# Designing a minibinder against a DUF1540 domain-containing protein

A phenylalanine in a loop is the landmark of this site on the target, a DUF1540 domain-containing protein. The surrounding surface is also mostly loop, and an 83-residue minibinder meets it with its second and third helices. All structures and binding effects here are computed estimates that only experiments could confirm.

Target sequence: MTTAMEMPRVQECVVAACAYNHTGDCHAFAITIGSTDHAHCHTFVEMPVRGGIDTMIAQVGACQRSDCRHNADLECHAPAIRVGPDNDMADCMTYASR

Starting binder: NNSNFDIDKALERAKKLRKEAEELLKKVSPSKKIKVDQLIEIAVQLIQYLKNFKDIGISLEELERIVDINLYIYEKIKKEVLN

This is the structural model for those sequences.
């Protein structure tokens, strides 16, 4: 039995237009956040289709926003994250600079 | 009631799509890089669904539906990148 990665889950995503958002939950397998200068969700896809698996809640697979206080070695160590809108994109709202 | 869905063939296709998107990333203008990042994420997600569907606990029919939907999403975004 391999030890499961203790990655934070997406507790809530209020970006309802995303193909992986089903009623406020993210049903992607995992998400990637940002680059060094933004906290956008790379997994966000604005499309009126159901792209995720209803029984999954996505984990944060990687975060490239290295100046976030929750980021260590490009991994998020927050208990969970929330994703919300930022203009035409979806952003990690749990981001907090050091 | 198994479908005609071939997991190994779908996985091979998803790996080819990831490689295609990674190569597109090297060639596209900066304005298109976000969309190509989306293509990479979709292809990786397809690979993960196909490798882990038993652990996820979904049927082959549900796996086929999710794969078909994500291939559709991939193609739509790719057309936007190439236009």
């Amino acid at each position: 039995m391999t030890t499961a990665m203790e990655m934070p889950r997406v507790q809530e995503c209020v970006v309802a237009a995303c193909a992986y958002n089903h009623t406020g939950d993210c049903h992607a397998f995992a998400i990637t956040i940002g680059s060094t200068d933004h906290a956008h969700c790379h997994t966000f896809v604005e499309m009126p289709v159901r792209g995720g698996i209803d029984t999954m809640i996505a984990q944060v697979g990687a975060c490239q926003r290295s100046d976030c206080r929750h980021n260590a070695d490009l991994e998020c160590h927050a208990p969970a994250i929330r994703v919300g809108p930022d203009n035409d994109m979806a952003d990690c709202m749990t981001y907090a600079s050091r | 009631n198994n479908s005609n869905f071939d997991i190994d063939k779908a996985l091979e296709r998803a790996k080819k799509l990831r490689k295609e998107a990674e190569e597109l990333l090297k060639k596209v203008s900066p304005s298109k890089k976000i969309k190509v990042d989306q293509l990479i994420e979709i292809a990786v997600q397809l690979i993960q669904y196909l490798k882990n569907f038993k652990d996820i606990g979904i049927s082959l029919e549900e796996l086929e539906r999710i794969v078909d939907i994500n291939l559709y999403i991939y193609e739509k975004i790719k057309k936007e990148v190439l236009n």

Each variant is built on the best design so far and compared with it.

## 1. I56→L

Binder I56, in helix 2, rests against target F29, I53 and M56. The I56→L variant brings no predicted gain or loss and is not kept. Leucine stays with F29 and M56 but leaves I53, suggesting that the exact branching of this hydrophobic side chain matters little.

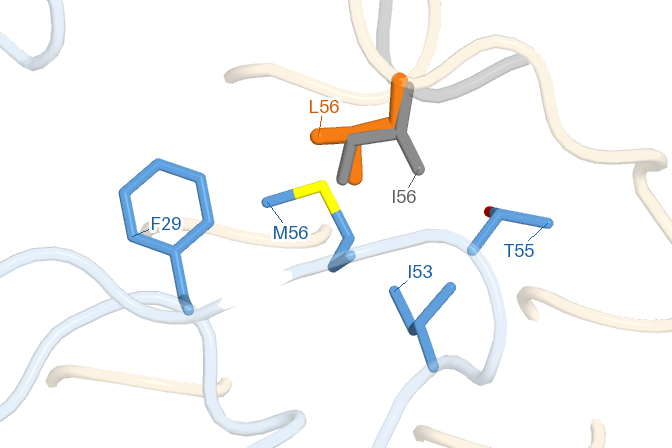
I56→L with target F29, I53, T55 and M56; in all close-ups the old side chain is gray, the new one orange and the target's residues blue. Throughout, dashed lines are the polar contacts of just the one model drawn; only those that persist from model to model count as bonds in the text.

## 2. Q45→N

Binder Q45, in helix 2, hydrogen-bonds to target Y20 and the F29 backbone, and lies against Y20 and A28. Q45→N is expected to raise affinity and is carried forward. Asparagine gives up Y20 and bonds to the backbone of both F29 and A30. The shorter amide probably fits this stretch of main chain better, with less flexibility to lose on binding.

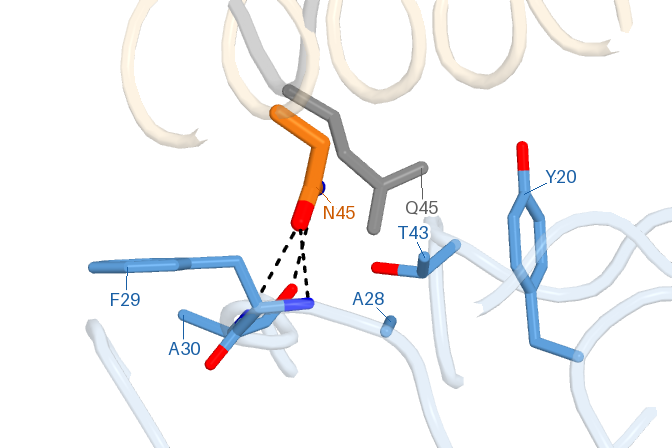
Q45→N with target Y20, A28, F29, A30 and T43.

## 3. E41→L

Binder E41, in helix 2, hydrogen-bonds to target T32 and T43 and sits against H42 and T43. In the predictions, E41→L falls far short of the best design so far and is dropped. The variant has no reliably modelled binding position. Leucine cannot accept hydrogen bonds from the threonines, so it likely removes a polar anchor.

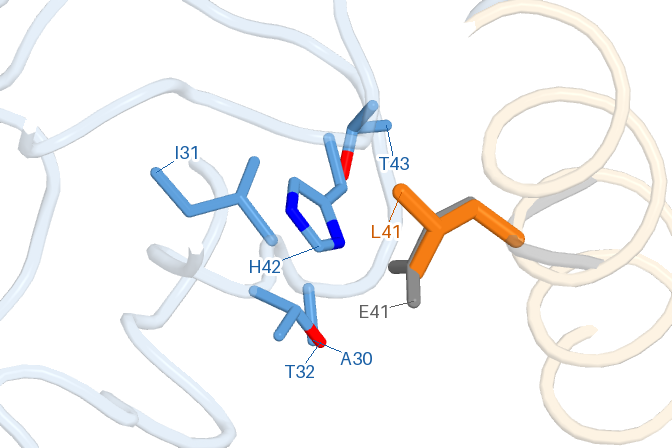
E41→L, laid onto the earlier design's pose, with target T32, H42 and T43.

## 4. K76→D

Binder K76, in helix 3, touches target M47. If the binder takes on K76→D, its predicted engagement with the target is preserved, so lysine stays. Aspartate also touches M47. Since reversing the charge changes so little, electrostatics seems unimportant here.

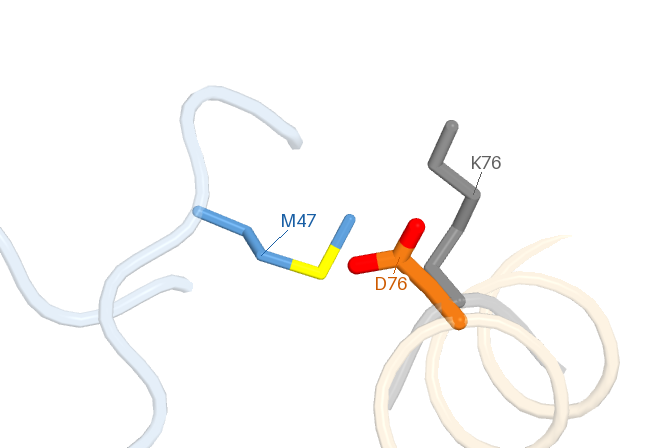
K76→D with target M47.

## 5. Q48→N/K76→R

Binder Q48, in helix 2, lies against target F29, and binder K76 against M47. Q48→N/K76→R looks neutral for predicted binding and is not adopted. Both new residues keep the same partners, and binder E41 adds a hydrogen bond to the target's T32 backbone, with no evident payoff. Each substitution retains the old chemistry, which may explain the even result.

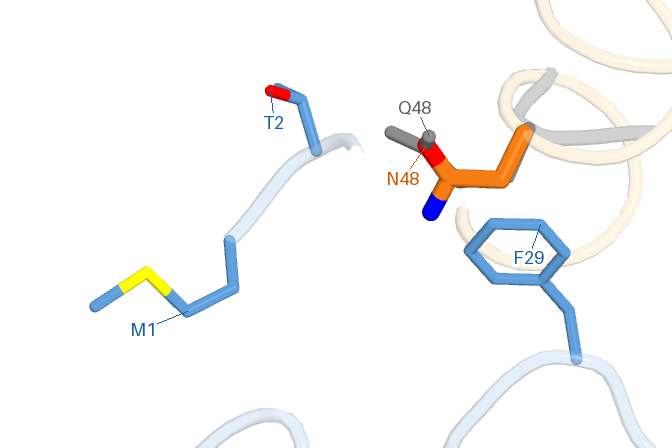
Q48→N with target M1, T2 and F29.

## 6. Q38→H

Binder Q38, in helix 2, hydrogen-bonds to the backbone of target F44 and contacts V45. After Q38→H, the binder shows a large loss in computed affinity, and the substitution is discarded. No dependable complex emerges. Histidine can form hydrogen bonds, but its rigid ring probably cannot place a polar atom where the flexible glutamine does.

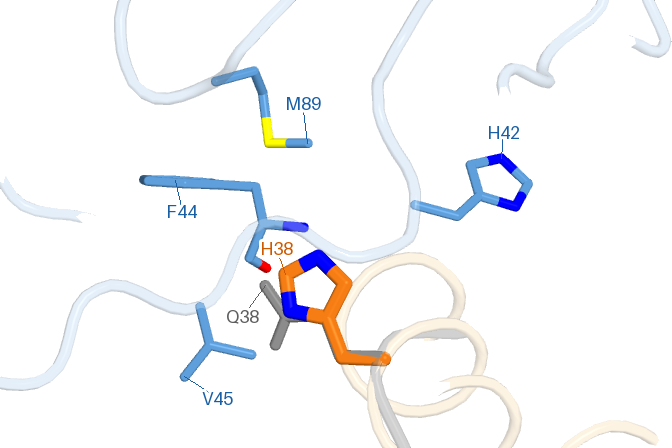
Q38→H, laid onto the earlier design's pose, with target H42, F44, V45 and M89.

## 7. I42→W

Binder I42, in helix 2, only grazes target Y20 and V45. The I42→W variant is predicted to bind far worse and is dropped. Its placement on the target is uncertain. A light contact need not mean spare room, and the bulky indole may keep the helix from seating.

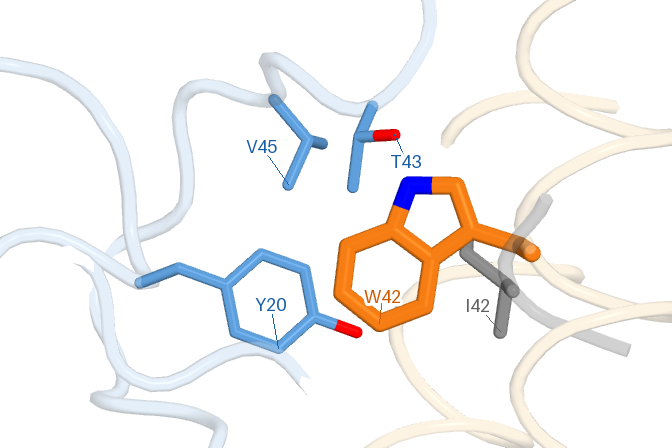
I42→W with target Y20, T43 and V45.

## 8. Y49→L/I56→E

In helix 2, binder Y49 contacts target F29 and I53, while binder I56 contacts both of these and M56. Y49→L/I56→E is expected to lower affinity sharply and is not kept. L49 reaches only F29 and E56 only M56, and binder N45 loses its bond to the F29 backbone. Withdrawing from I53 and placing a charge beside a hydrophobic patch could both be costly, but their effects cannot be separated.

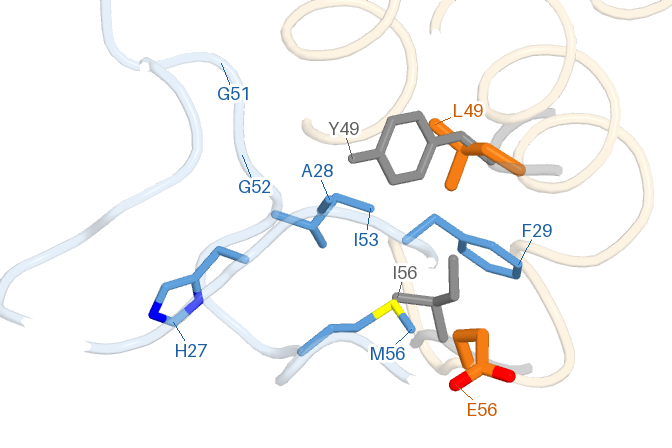
Y49→L/I56→E with target A28, F29, I53 and M56.

## 9. E41→F/Y49→Q

Binder E41 bonds to target T32 and T43, and binder Y49 covers F29 and I53. E41→F/Y49→Q greatly underperforms the best design so far in the predictions and is set aside. The model settles on no trustworthy arrangement. As with leucine, losing the carboxylate at position 41 could be enough, so this says little about glutamine at 49.

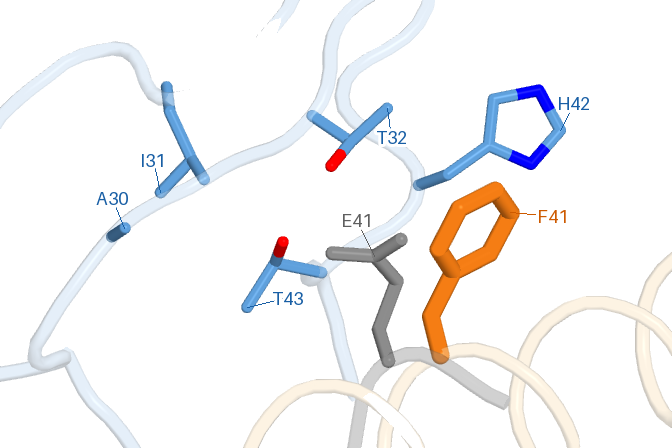
E41→F with target T32, H42 and T43.

## 10. Q48→M/I66→V

Binder Q48 touches target F29, and binder I66, in helix 3, touches I53. With Q48→M/I66→V, predicted engagement is enhanced, and both substitutions are carried forward. M48 stays on F29, while V66 meets G52 as well as I53. Binder Y49 and R65 gain hydrogen bonds to the backbone of target H27 and R50, respectively, although R65 also comes near the like charge of R50.

Methionine plausibly suits the phenyl ring better than an amide does, and the smaller valine may let helix 3 settle against the glycine-rich loop. Neither can be credited alone.

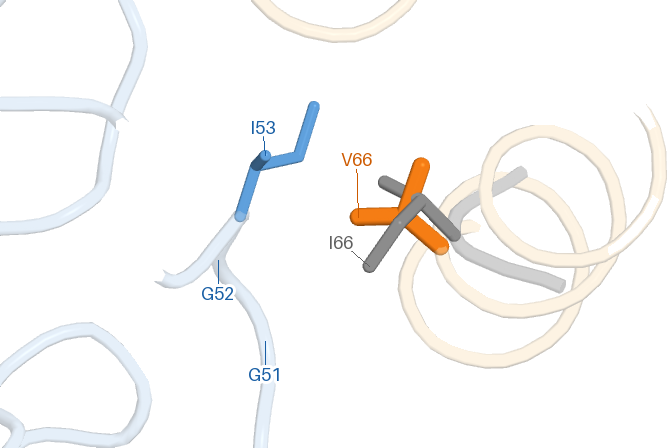
I66→V with target G51, G52 and I53.

## 11. I73→V

Binder I73, in helix 3, nestles among target V45, M47 and V49. I73→V amounts to a large loss for predicted binding, so isoleucine stays. Valine reaches only M47. Binder R65 also loses a bond to the target's G52 backbone, binder I69 leaves G51, and binder E62 comes near the like-charged target D54. Removing one methyl group seems to underfill this hydrophobic patch and unsettle contacts along the helix.

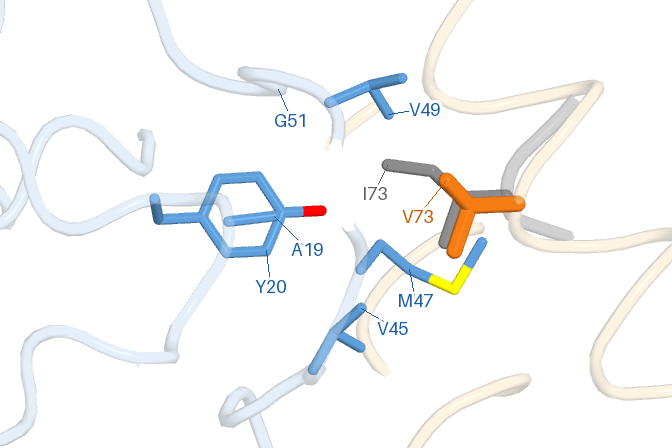
I73→V with target Y20, V45, M47 and V49.

## 12. Y49→W

Binder Y49 now hydrogen-bonds to the backbone of target H27 and lies against A28, F29 and I53. After Y49→W, computed affinity rises, and the variant becomes the best design so far. Tryptophan keeps A28, F29 and I53 and adds G52, while the H27 bond disappears and binder I56 leaves F29. The broader ring probably bridges the F29 and I53 loops well enough to outweigh those losses.

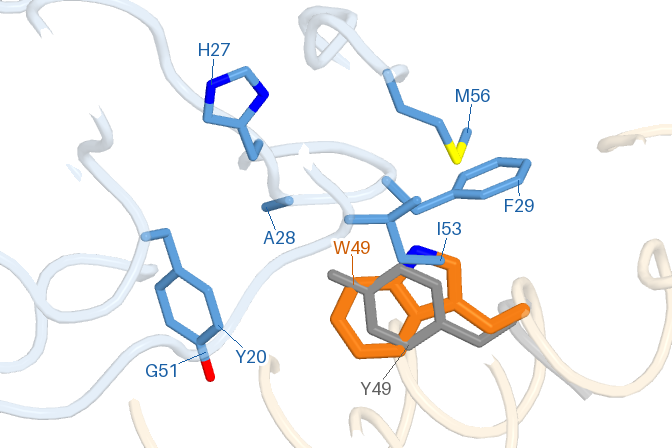
Y49→W with target H27, A28, F29 and I53.

## 13. V66→M

Binder V66 sits against target G52 and I53. The V66→M variant is predicted to bind worse and is dropped. Methionine keeps both partners and binder I56 regains I53, but binder R65 loses its bonds to the target's R50 and G52 backbone, and binder I69 leaves G51. The longer side chain may prop helix 3 away from the loop.

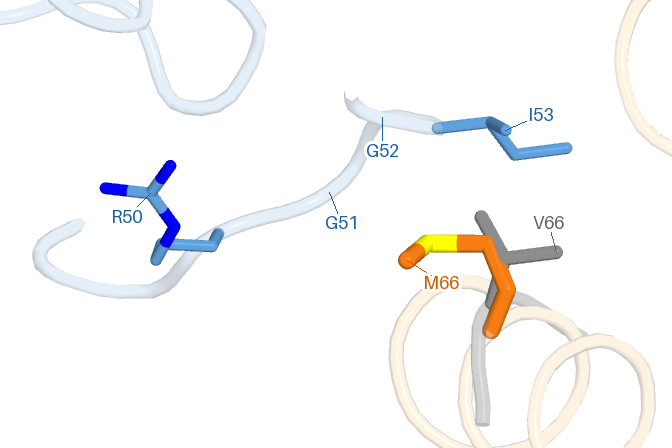
V66→M with target R50, G51, G52 and I53.

## 14. I69→L/N70→W

In helix 3, binder I69 contacts target V49 and G51, and binder N70 hydrogen-bonds to Y20 and the G51 backbone. I69→L/N70→W is expected to reduce affinity greatly and is not adopted. L69 keeps only V49. W70 spreads over A19, Y20, V45 and G51 without the asparagine's hydrogen bonds, and binder R65 loses its backbone bonds too.

Binder W49 picks up target Y20 and binder I56 picks up I53, yet the added nonpolar contact apparently cannot replace the polar network. The share due to each substitution is unknown.

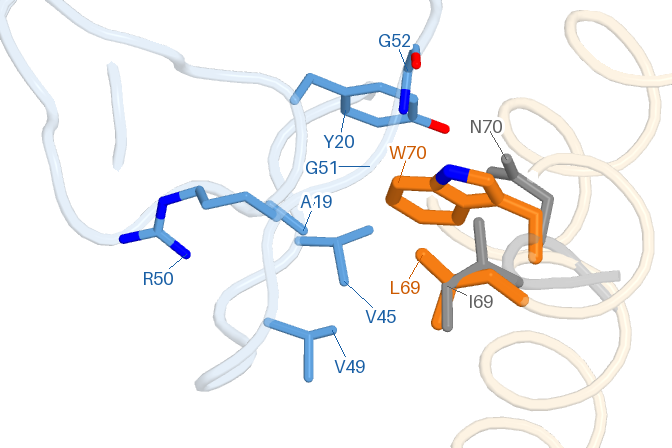
I69→L/N70→W with target A19, Y20, V45, V49 and G51.

## 15. I58→V

Binder I58, in the loop between helices 2 and 3, touches target I53. I58→V matches the best design so far in predicted binding and is not taken up. Valine still reaches I53, which likely explains why the trimming that is costly at position 73 is tolerated here.

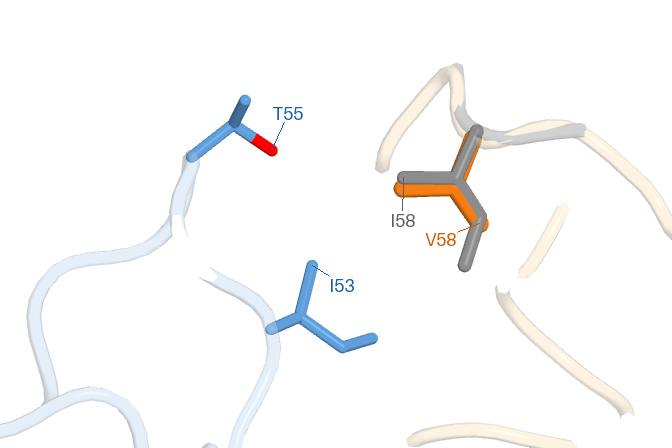
I58→V with target I53 and T55.

## 16. I42→T

Binder I42 makes only glancing contact with target Y20 and V45. If the binder takes on I42→T, its modelled engagement holds steady, and isoleucine is retained. Threonine just brushes Y20. Taken with the tryptophan variant, this suggests a position that contributes little but has limited room.

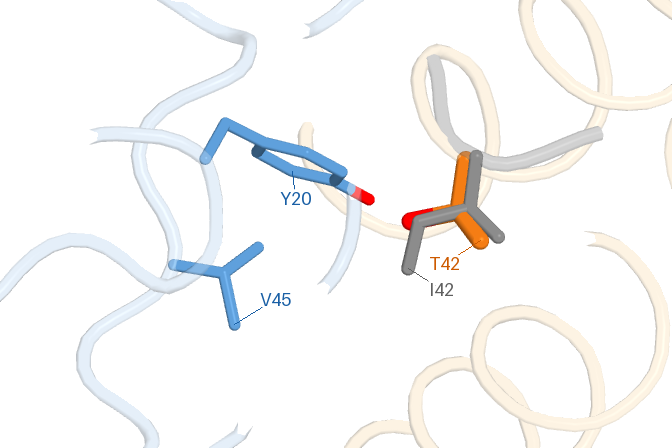
I42→T with target Y20 and V45.

## 17. I77→M

Binder I77, in helix 3, leans on target V45. I77→M makes little difference to predicted binding and is not carried forward. Methionine keeps that contact, while binder I42 moves onto V45 and binder Q38 moves off it. Either hydrophobic side chain seems adequate at this end of the interface.

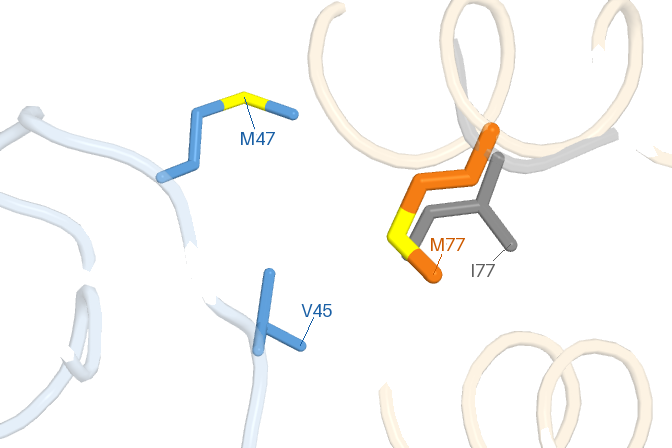
I77→M with target V45 and M47.

## 18. D37→F/E62→R

Binder D37, in helix 2, lies against target H42, and binder E62, in helix 3, skims G52 and I53. After D37→F/E62→R, computed affinity falls steeply, and the pair is dropped. No bound geometry can be assigned with confidence. Phenylalanine might crowd H42, or arginine might upset the charge balance near binder R65, but the light original contacts do not explain so large a loss.

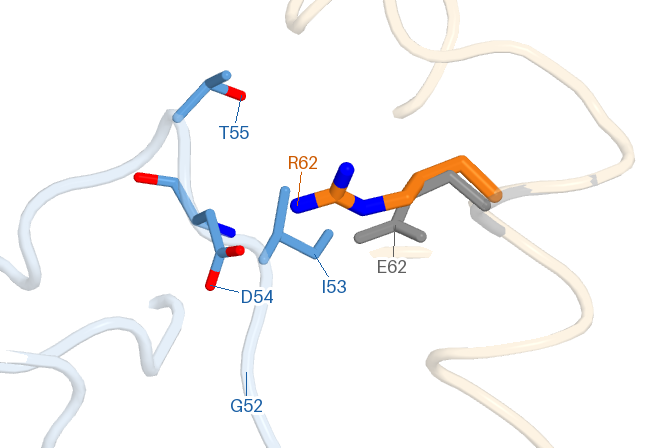
E62→R, laid onto the earlier design's pose, with target G52, I53, D54 and T55.

## The final design

The best design overall carries Q45→N/Q48→M/Y49→W/I66→V. It is predicted to bind far better than the starting binder, with a confidently modelled interface.

Final binder: NNSNFDIDKALERAKKLRKEAEELLKKVSPSKKIKVDQLIEIAVNLIMWLKNFKDIGISLEELERVVDINLYIYEKIKKEVLN

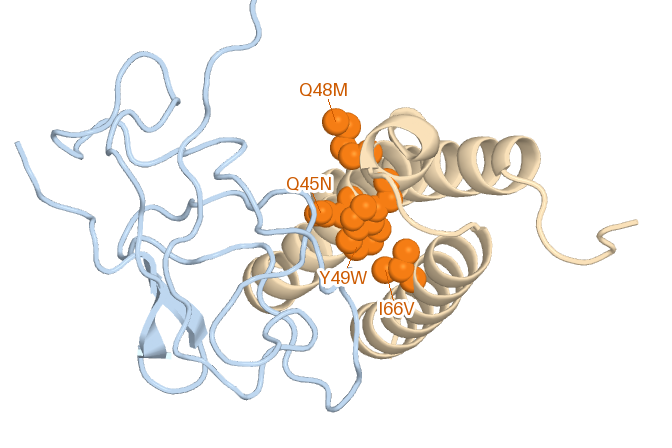
The final complex, with the target pale blue, the binder pale orange and the side chains that differ from the start as orange spheres.

## What this target wants from a binder

Along helix 2, the predictions favor polar side chains of the right reach: glutamine at binder position 38 for the target's F44 backbone, glutamate at 41 for T32 and T43, and asparagine at 45 for the F29 and A30 backbone. They then favor hydrophobic cover for target F29 and I53, especially tryptophan at binder position 49. Methionine at 48 fits this picture, though its gain comes only in combination with valine at 66.

Along helix 3, they favor a compact residue at binder position 66 and isoleucine at 73, facing target M47 and V49. Binder R65, I69 and N70 hold the target's V49–G52 loop, with N70 also bonding to Y20, and variants that loosen this grip are predicted to bind worse. Binder positions 56, 58 and 77 accept similar hydrophobic residues, 42 accepts threonine, and 76 accepts either charge.

The predictions argue against histidine at binder position 38, a hydrophobic residue at 41, a bulky ring at 42, methionine at 66 and valine at 73. Y49→L/I56→E, I69→L/N70→W and D37→F/E62→R are also disfavored, but only as pairs.